# Substitutions in a nanobody against VirB11

The nanobody covers a largely helical surface of VirB11, a type IV secretion system protein from Hyphomicrobiales. A helix near the start of the target sequence, a second helical stretch and nearby loops present a mixture of hydrophobic and charged side chains. All structures and binding outcomes described here come from computation, and none has been measured.

Target sequence: MSQLHSQARLIRKLQEALGHTICAALDDPAVVEIICNPDGRLFIERLGHGVAPAGTMSALSAEIIIGSVAHALRSEADRDQPIISGELPIGGHRFEGLLPPVVVAPAFTVRRRASLLIAAEK

Starting nanobody: QVQLVESGGGSVQPGESLRLSCQASGRVSDIDFMAWYRQAPGKQRELVARISFFDIRIYGDSAWGRFTISRDNTRNTVYLQMTSLNVEDTAVYYCNGILPITLDEDDEEGYWGRGTQVTVSS

A model of the two together, with the target as the first chain:
């Protein structure tokens, strides 16, 4: 009971940090990849349309997002693991995150996981 | 409204250790980051350590390798374990809580405690 509450709270916090634009993009079958650069600029790559700007994200928001992946991996030494590779806790999308000092500010990429049906339609 | 109360400050000799505590009360679910800052007389306030909702820890240059930030969510308390203290660590140490990441990222926003004095002298 309390474990399920805790997981739901963690997912809600992640969704808040991602924001509406990224959450919508993760549900869009045309989306291939979402990129957050260290300067906070967001980009979305869509099939057939290439990469386009998608707004900005704060360094704190990016830190929360990377933290959610590190938490799901149950990492103990977060300050000693500036490169986080895994899956976003929602949707199972491939995730790569970078933290200082490897980068000057948090940065990440999310590769949208295609469903088997969506992947077959290519 | 959030209230933050620091404790654990005091006078110690160089090389000794000290643990600071910051207990949060009020609407504590609104805080995504907890931090320790310090300010010596005539100096600018500097970040000592920050811990995020997902336990990502970031340290200021002066604290790296000597100080550890940790959190007890059941008590809404954040700790700063300071080891190998030297006279340059003499300062007032402030607890800071940063509201949900949808707010402006100016590091001066959020809630602040009244501070606790740490004095390191031989």

Numbering runs sequentially along each chain and follows no antibody scheme. Substitutions are always in the binder, and each variant is built from and compared with the incumbent, the best design so far.

At the outset, the binder's D32 in CDR1 forms a salt bridge with target K13, and its F33 rests against target L60, E63 and I64. CDR2 contributes R50, F53, F54, I56 and I58, while I98 and I101 of CDR3 meet target L60.

## Variant 1: D32E/I101V

The pair D32E/I101V is expected to reduce affinity. In the incumbent, D32 pairs with target K13, and I101 lies against target L60 and S61. The variant has no reliable pose, so its contacts are unknown. Glutamate keeps the charge but holds it farther out, and valine offers less hydrophobic surface; either could be responsible. The starting design stays.

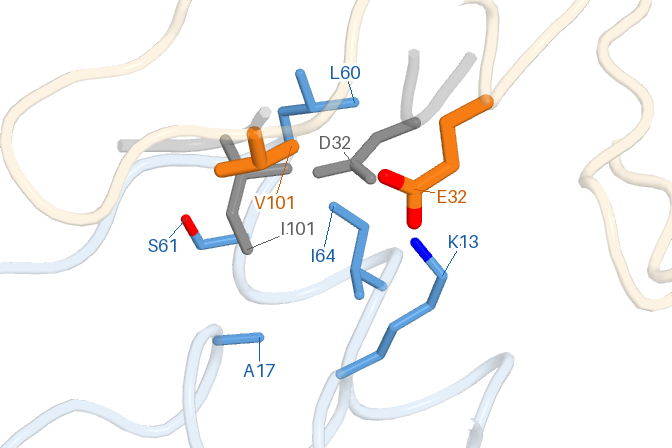
D32E/I101V near target K13, L60 and S61, with old side chains in gray, new ones in orange and target residues in blue. Each close-up shows one of several predicted models, with close polar atoms joined by dashes; a bond that most other predictions lack is treated as absent in the text.

## Variant 2: F54E/I56D

With F54E/I56D, affinity is expected to fall. Binder F54 ordinarily contacts target L10, I64, G67, S68 and H71, while I56 meets target E63, G67 and L99. No dependable complex emerges with the two acids. Carboxylates are costly to bury, and D56 might also repel target E63, but their effects cannot be separated.

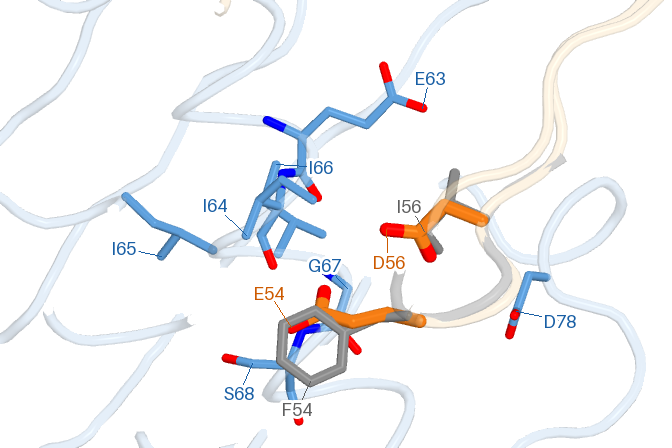
F54E/I56D laid onto the earlier design's pose, near target E63, I64, G67 and S68.

## Variant 3: F33Y/S52R

Combining F33Y/S52R is expected to reduce affinity. Binder F33 covers target L60, E63 and I64, and S52 only grazes target E63. Arginine might seem a natural partner for that glutamate, yet the variant cannot be placed with confidence. Its bulk or the new tyrosine hydroxyl may crowd this part of the interface.

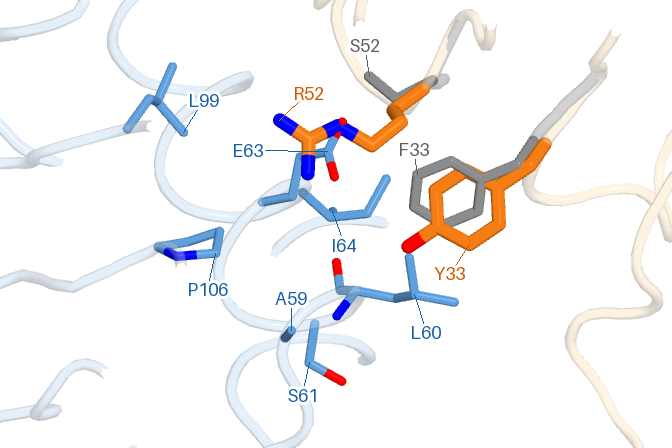
F33Y/S52R laid onto the earlier design's pose, near target L60, E63 and I64.

## Variant 4: F53Y/D107Y

F53Y/D107Y is expected to enhance affinity, and it becomes the incumbent. Y53 keeps the phenylalanine's contacts with target R9 and K13 and also reaches target L4. In CDR3, D107 had no lasting contact, whereas Y107 settles against target L60, a hydrophobic partner suited to an aromatic ring. Elsewhere, binder I101 leaves L60 and framework W64 gains target P101. Either tyrosine, or both, could account for the gain.

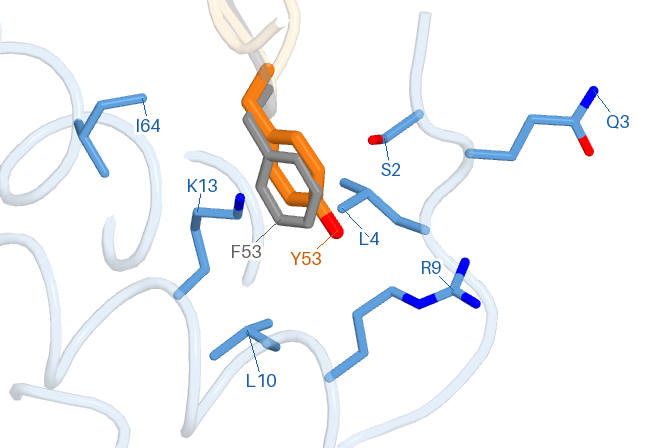
F53Y, with target L4, R9 and K13 among the surrounding residues.

## Variant 5: P100I

P100I is expected to reduce affinity. The binder's P100 makes only glancing contact with target K13, yet the isoleucine variant has no well-defined pose. Proline restricts the backbone, so its value may lie in shaping CDR3. The incumbent keeps it.

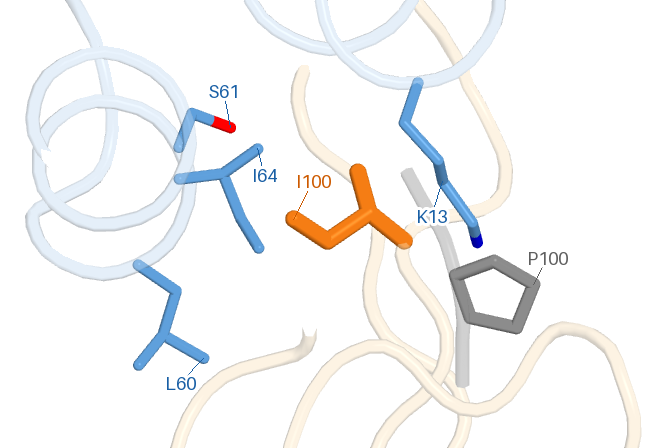
P100I beside target K13, L60, S61 and I64.

## Variant 6: D104G

D104G is expected to leave affinity essentially unchanged. Neither the aspartate nor the glycine holds a steady contact with the target, although the pose moves. This CDR3 side chain appears to contribute little, and the substitution is not carried forward.

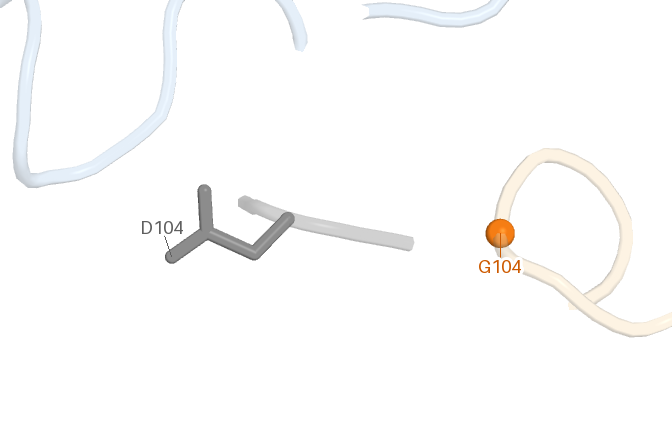
D104G, with the old binder laid onto the new pose and no target residue close enough to draw.

## Variant 7: Y53M/E105T

Together, Y53M/E105T are expected to enhance affinity greatly. Where Y53 met target L4, R9 and K13, M53 keeps K13 and reaches I64, which plausibly suits its flexible, nonpolar side chain. Binder E105 only brushed target S61, but T105 makes a backbone hydrogen bond with it. Since the backbone is involved, threonine may help by favoring a suitable loop shape. The credit cannot be divided, and both substitutions enter the incumbent.

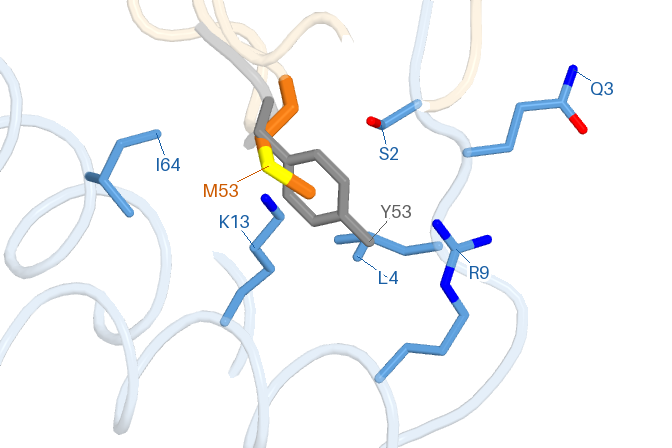
Y53M among target L4, R9, K13 and I64.

## Variant 8: P100I

On this new background, P100I is expected to reduce affinity sharply. Isoleucine exchanges the proline's faint contact with target K13 for one with target L60, but the pose shifts. Binder T105 loses its hydrogen bond to target S61, and Y107 leaves target L60 and S61. A local hydrophobic contact apparently cannot repay the disturbance farther along the loop.

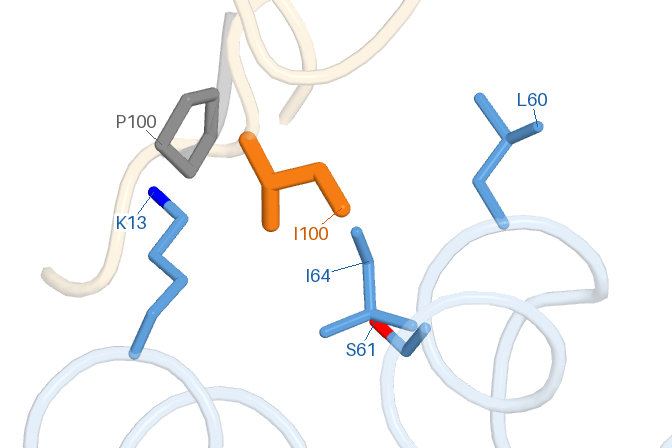
P100I with target K13, L60, S61 and I64.

## Variant 9: F54D

A large loss of affinity is expected from F54D. The incumbent's ring sits among target L10, K13, I64, G67, S68 and H71. Aspartate gives up all of these and forms a salt bridge with target R9 in a different pose. The new charge pair does not appear to compensate for the lost aromatic packing, so F54 stays.

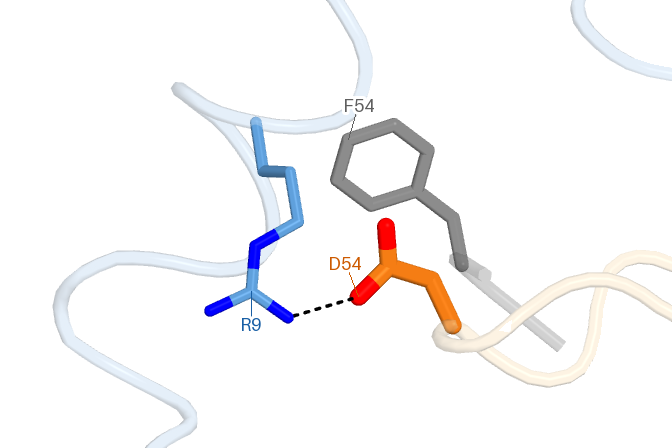
F54D beside target R9, with the old binder laid onto the new pose.

## Variant 10: I31S

I31S is expected to reduce affinity substantially. Binder I31 has no persistent contact with the target, yet the serine variant yields no trustworthy complex. The contacts do not explain this result. One possibility is that isoleucine supports CDR1 and so positions its neighbors D32 and F33.

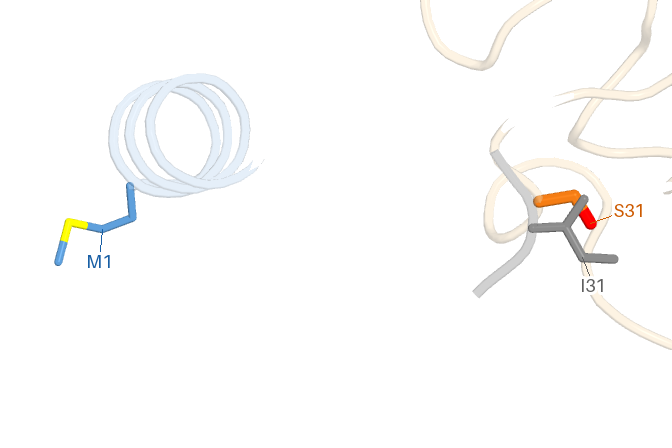
I31S near target M1.

## Variant 11: F54R/Y107D

For F54R/Y107D, the expected outcome is a steep drop in affinity. The substitutions remove the F54 ring from its site around target L10 and I64, and the Y107 ring from target L60, S61 and I64. The pose becomes uncertain. Both put a charge where an aromatic group covered nonpolar surface, so both are plausible causes.

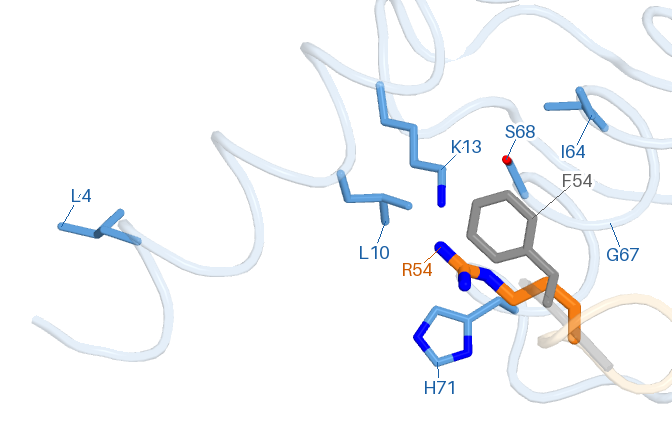
F54R among target L10, K13, I64, G67, S68 and H71.

## Variant 12: P100T

P100T is expected to reduce affinity markedly. Threonine grazes target K13 just as proline does, but the pose shifts, and binder T105 and Y107 lose the same contacts as in variant 8. That a polar and a hydrophobic replacement do similar damage suggests that the loop depends on proline's backbone geometry.

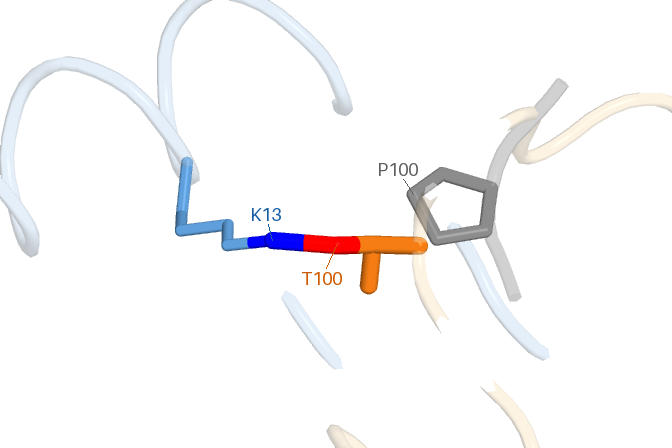
P100T next to target K13.

## Variant 13: D32N/T105S

Although chemically conservative, D32N/T105S is expected to reduce affinity greatly. N32 makes a neutral hydrogen bond to target K13 in place of the salt bridge. S105 loses the backbone hydrogen bond to target S61, and binder Y107 comes away from target L60 and S61. The missing charge, the missing threonine methyl group, or both may be to blame.

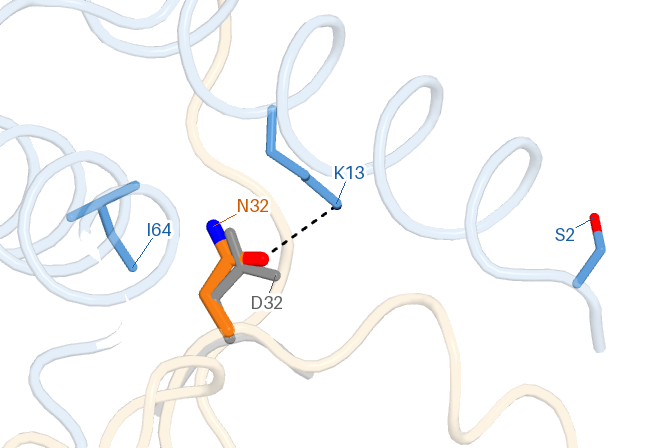
D32N near target S2, K13 and I64.

## Variant 14: D32W/I98F

D32W/I98F is expected to lower affinity considerably. Tryptophan cannot preserve the D32 salt bridge with target K13, and phenylalanine adds bulk where I98 meets target L60. No convincing pose is found, leaving lost charge pairing and crowding as possible explanations. The incumbent is unchanged.

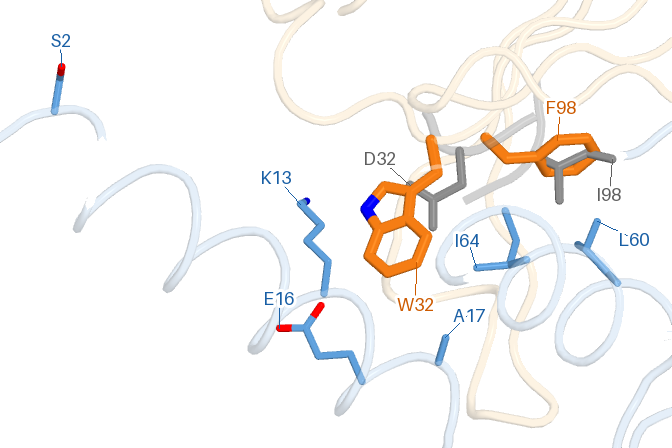
D32W/I98F near target K13, E16, A17, L60 and I64.

## Variant 15: I58T

I58T is expected to enhance affinity. The binder's I58 lay against target E63 and P100, whereas the smaller threonine only skims E63. Elsewhere, binder I56 trades target G67 for A77, W64 gains target R79, and T105 adds a backbone hydrogen bond to target S58. Salt bridges from binder R50 to target E63 and from binder R57 to target D80 disappear.

A smaller, more polar residue beside the target's glutamate may let the interface settle more favorably, though the contacts alone do not show why the exchange pays. This variant becomes the incumbent.

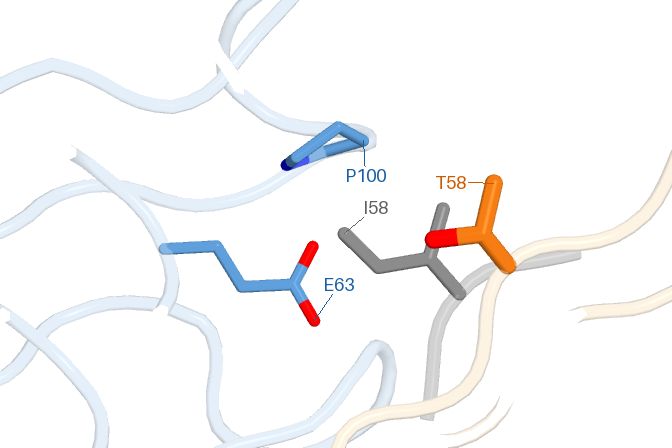
I58T beside target E63 and P100.

## Variant 16: D32A/Y107R

With D32A/Y107R, affinity is expected to decline steeply. Binder D32 now touches target I64 as well as pairing with K13, and Y107 lies against target L60 and S61. The variant lacks a credible pose. Alanine cannot make the salt bridge, and arginine is probably a poorer partner for leucine than tyrosine is, but neither change is isolated.

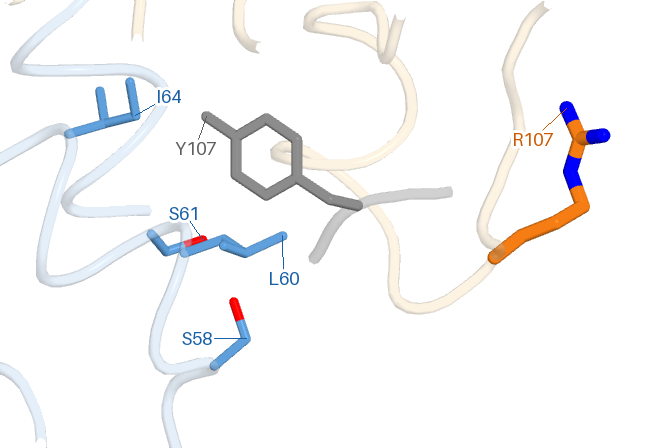
D32A/Y107R shown at Y107R, laid onto the earlier design's pose near target S58, L60, S61 and I64.

## Variant 17: F54L

F54L is expected to reduce affinity severely. Leucine preserves hydrophobic character at the site formed by target L10, I64, G67, S68 and H71, yet no reliable complex results. Hydrophobicity alone therefore seems insufficient. The site probably needs the reach and flat face of the phenyl ring.

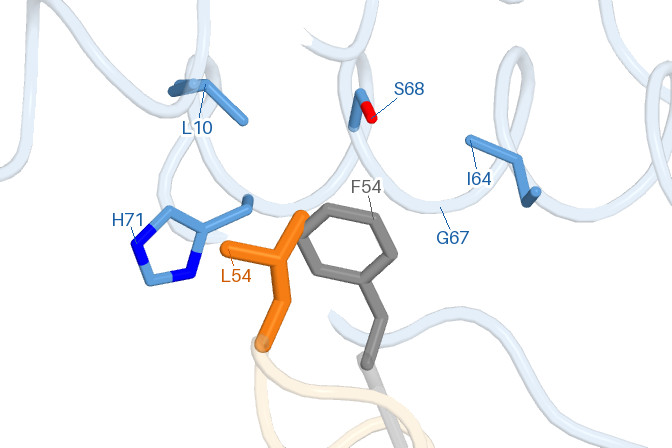
F54L among target L10, I64, G67, S68 and H71.

## Variant 18: D32L/F54R

The combination D32L/F54R is expected to cause a large reduction in affinity. It removes both the D32 charge facing target K13 and the F54 ring lying among target L10, I64 and H71, and the binder's placement is unresolved. The result agrees with earlier changes at both positions without distinguishing between them.

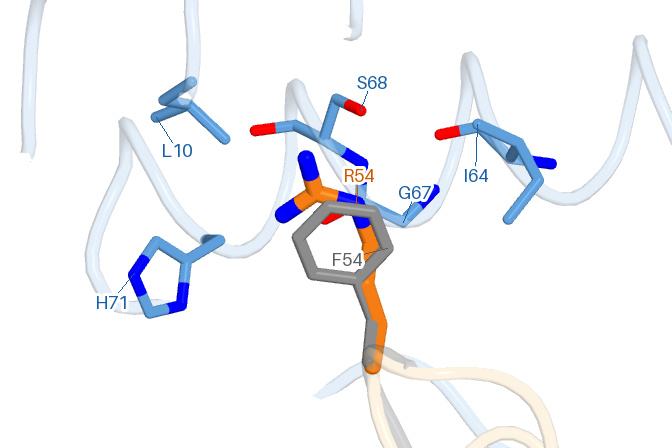
D32L/F54R shown at F54R, laid onto the earlier design's pose near target L10, I64, G67, S68 and H71.

## The resulting design

The best design overall is variant 15, which differs from the start by F53M/I58T/E105T/D107Y. Its interface is modelled with confidence, and its affinity is expected to be much higher than that of the starting nanobody.

Final sequence: QVQLVESGGGSVQPGESLRLSCQASGRVSDIDFMAWYRQAPGKQRELVARISMFDIRTYGDSAWGRFTISRDNTRNTVYLQMTSLNVEDTAVYYCNGILPITLDTDYEEGYWGRGTQVTVSS

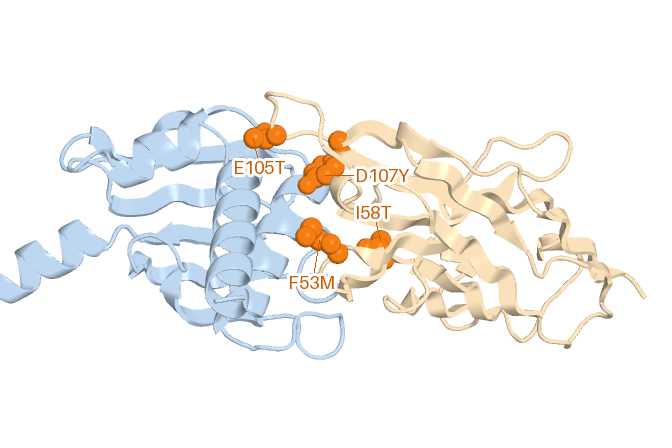
The whole final complex, with the target in pale blue, the binder in pale orange and the side chains that differ from the start as orange spheres.

## What this target wants from a binder

The predictions favor phenylalanine at binder position 54, set against target L10, I64, G67, S68 and H71. Aspartate and leucine each fare much worse there on their own. Around it, they favor nonpolar coverage of target L60 and I64, supplied by binder F33, M53 and Y107, with I56 reaching target E63, A77 and L99. They also favor aspartate at position 32 facing target K13, although every replacement for it came with a second substitution.

In CDR3, the favored arrangement keeps P100, which probably shapes the loop so that T105 makes backbone hydrogen bonds with target S58 and S61 and Y107 rests beside L60. In CDR2, the small polar T58 is preferred to isoleucine near target E63.

The predictions argue against putting charges in place of the aromatic contacts, adding a salt bridge at the expense of packing, and replacing binder I31 or P100 merely because they have little contact with the target.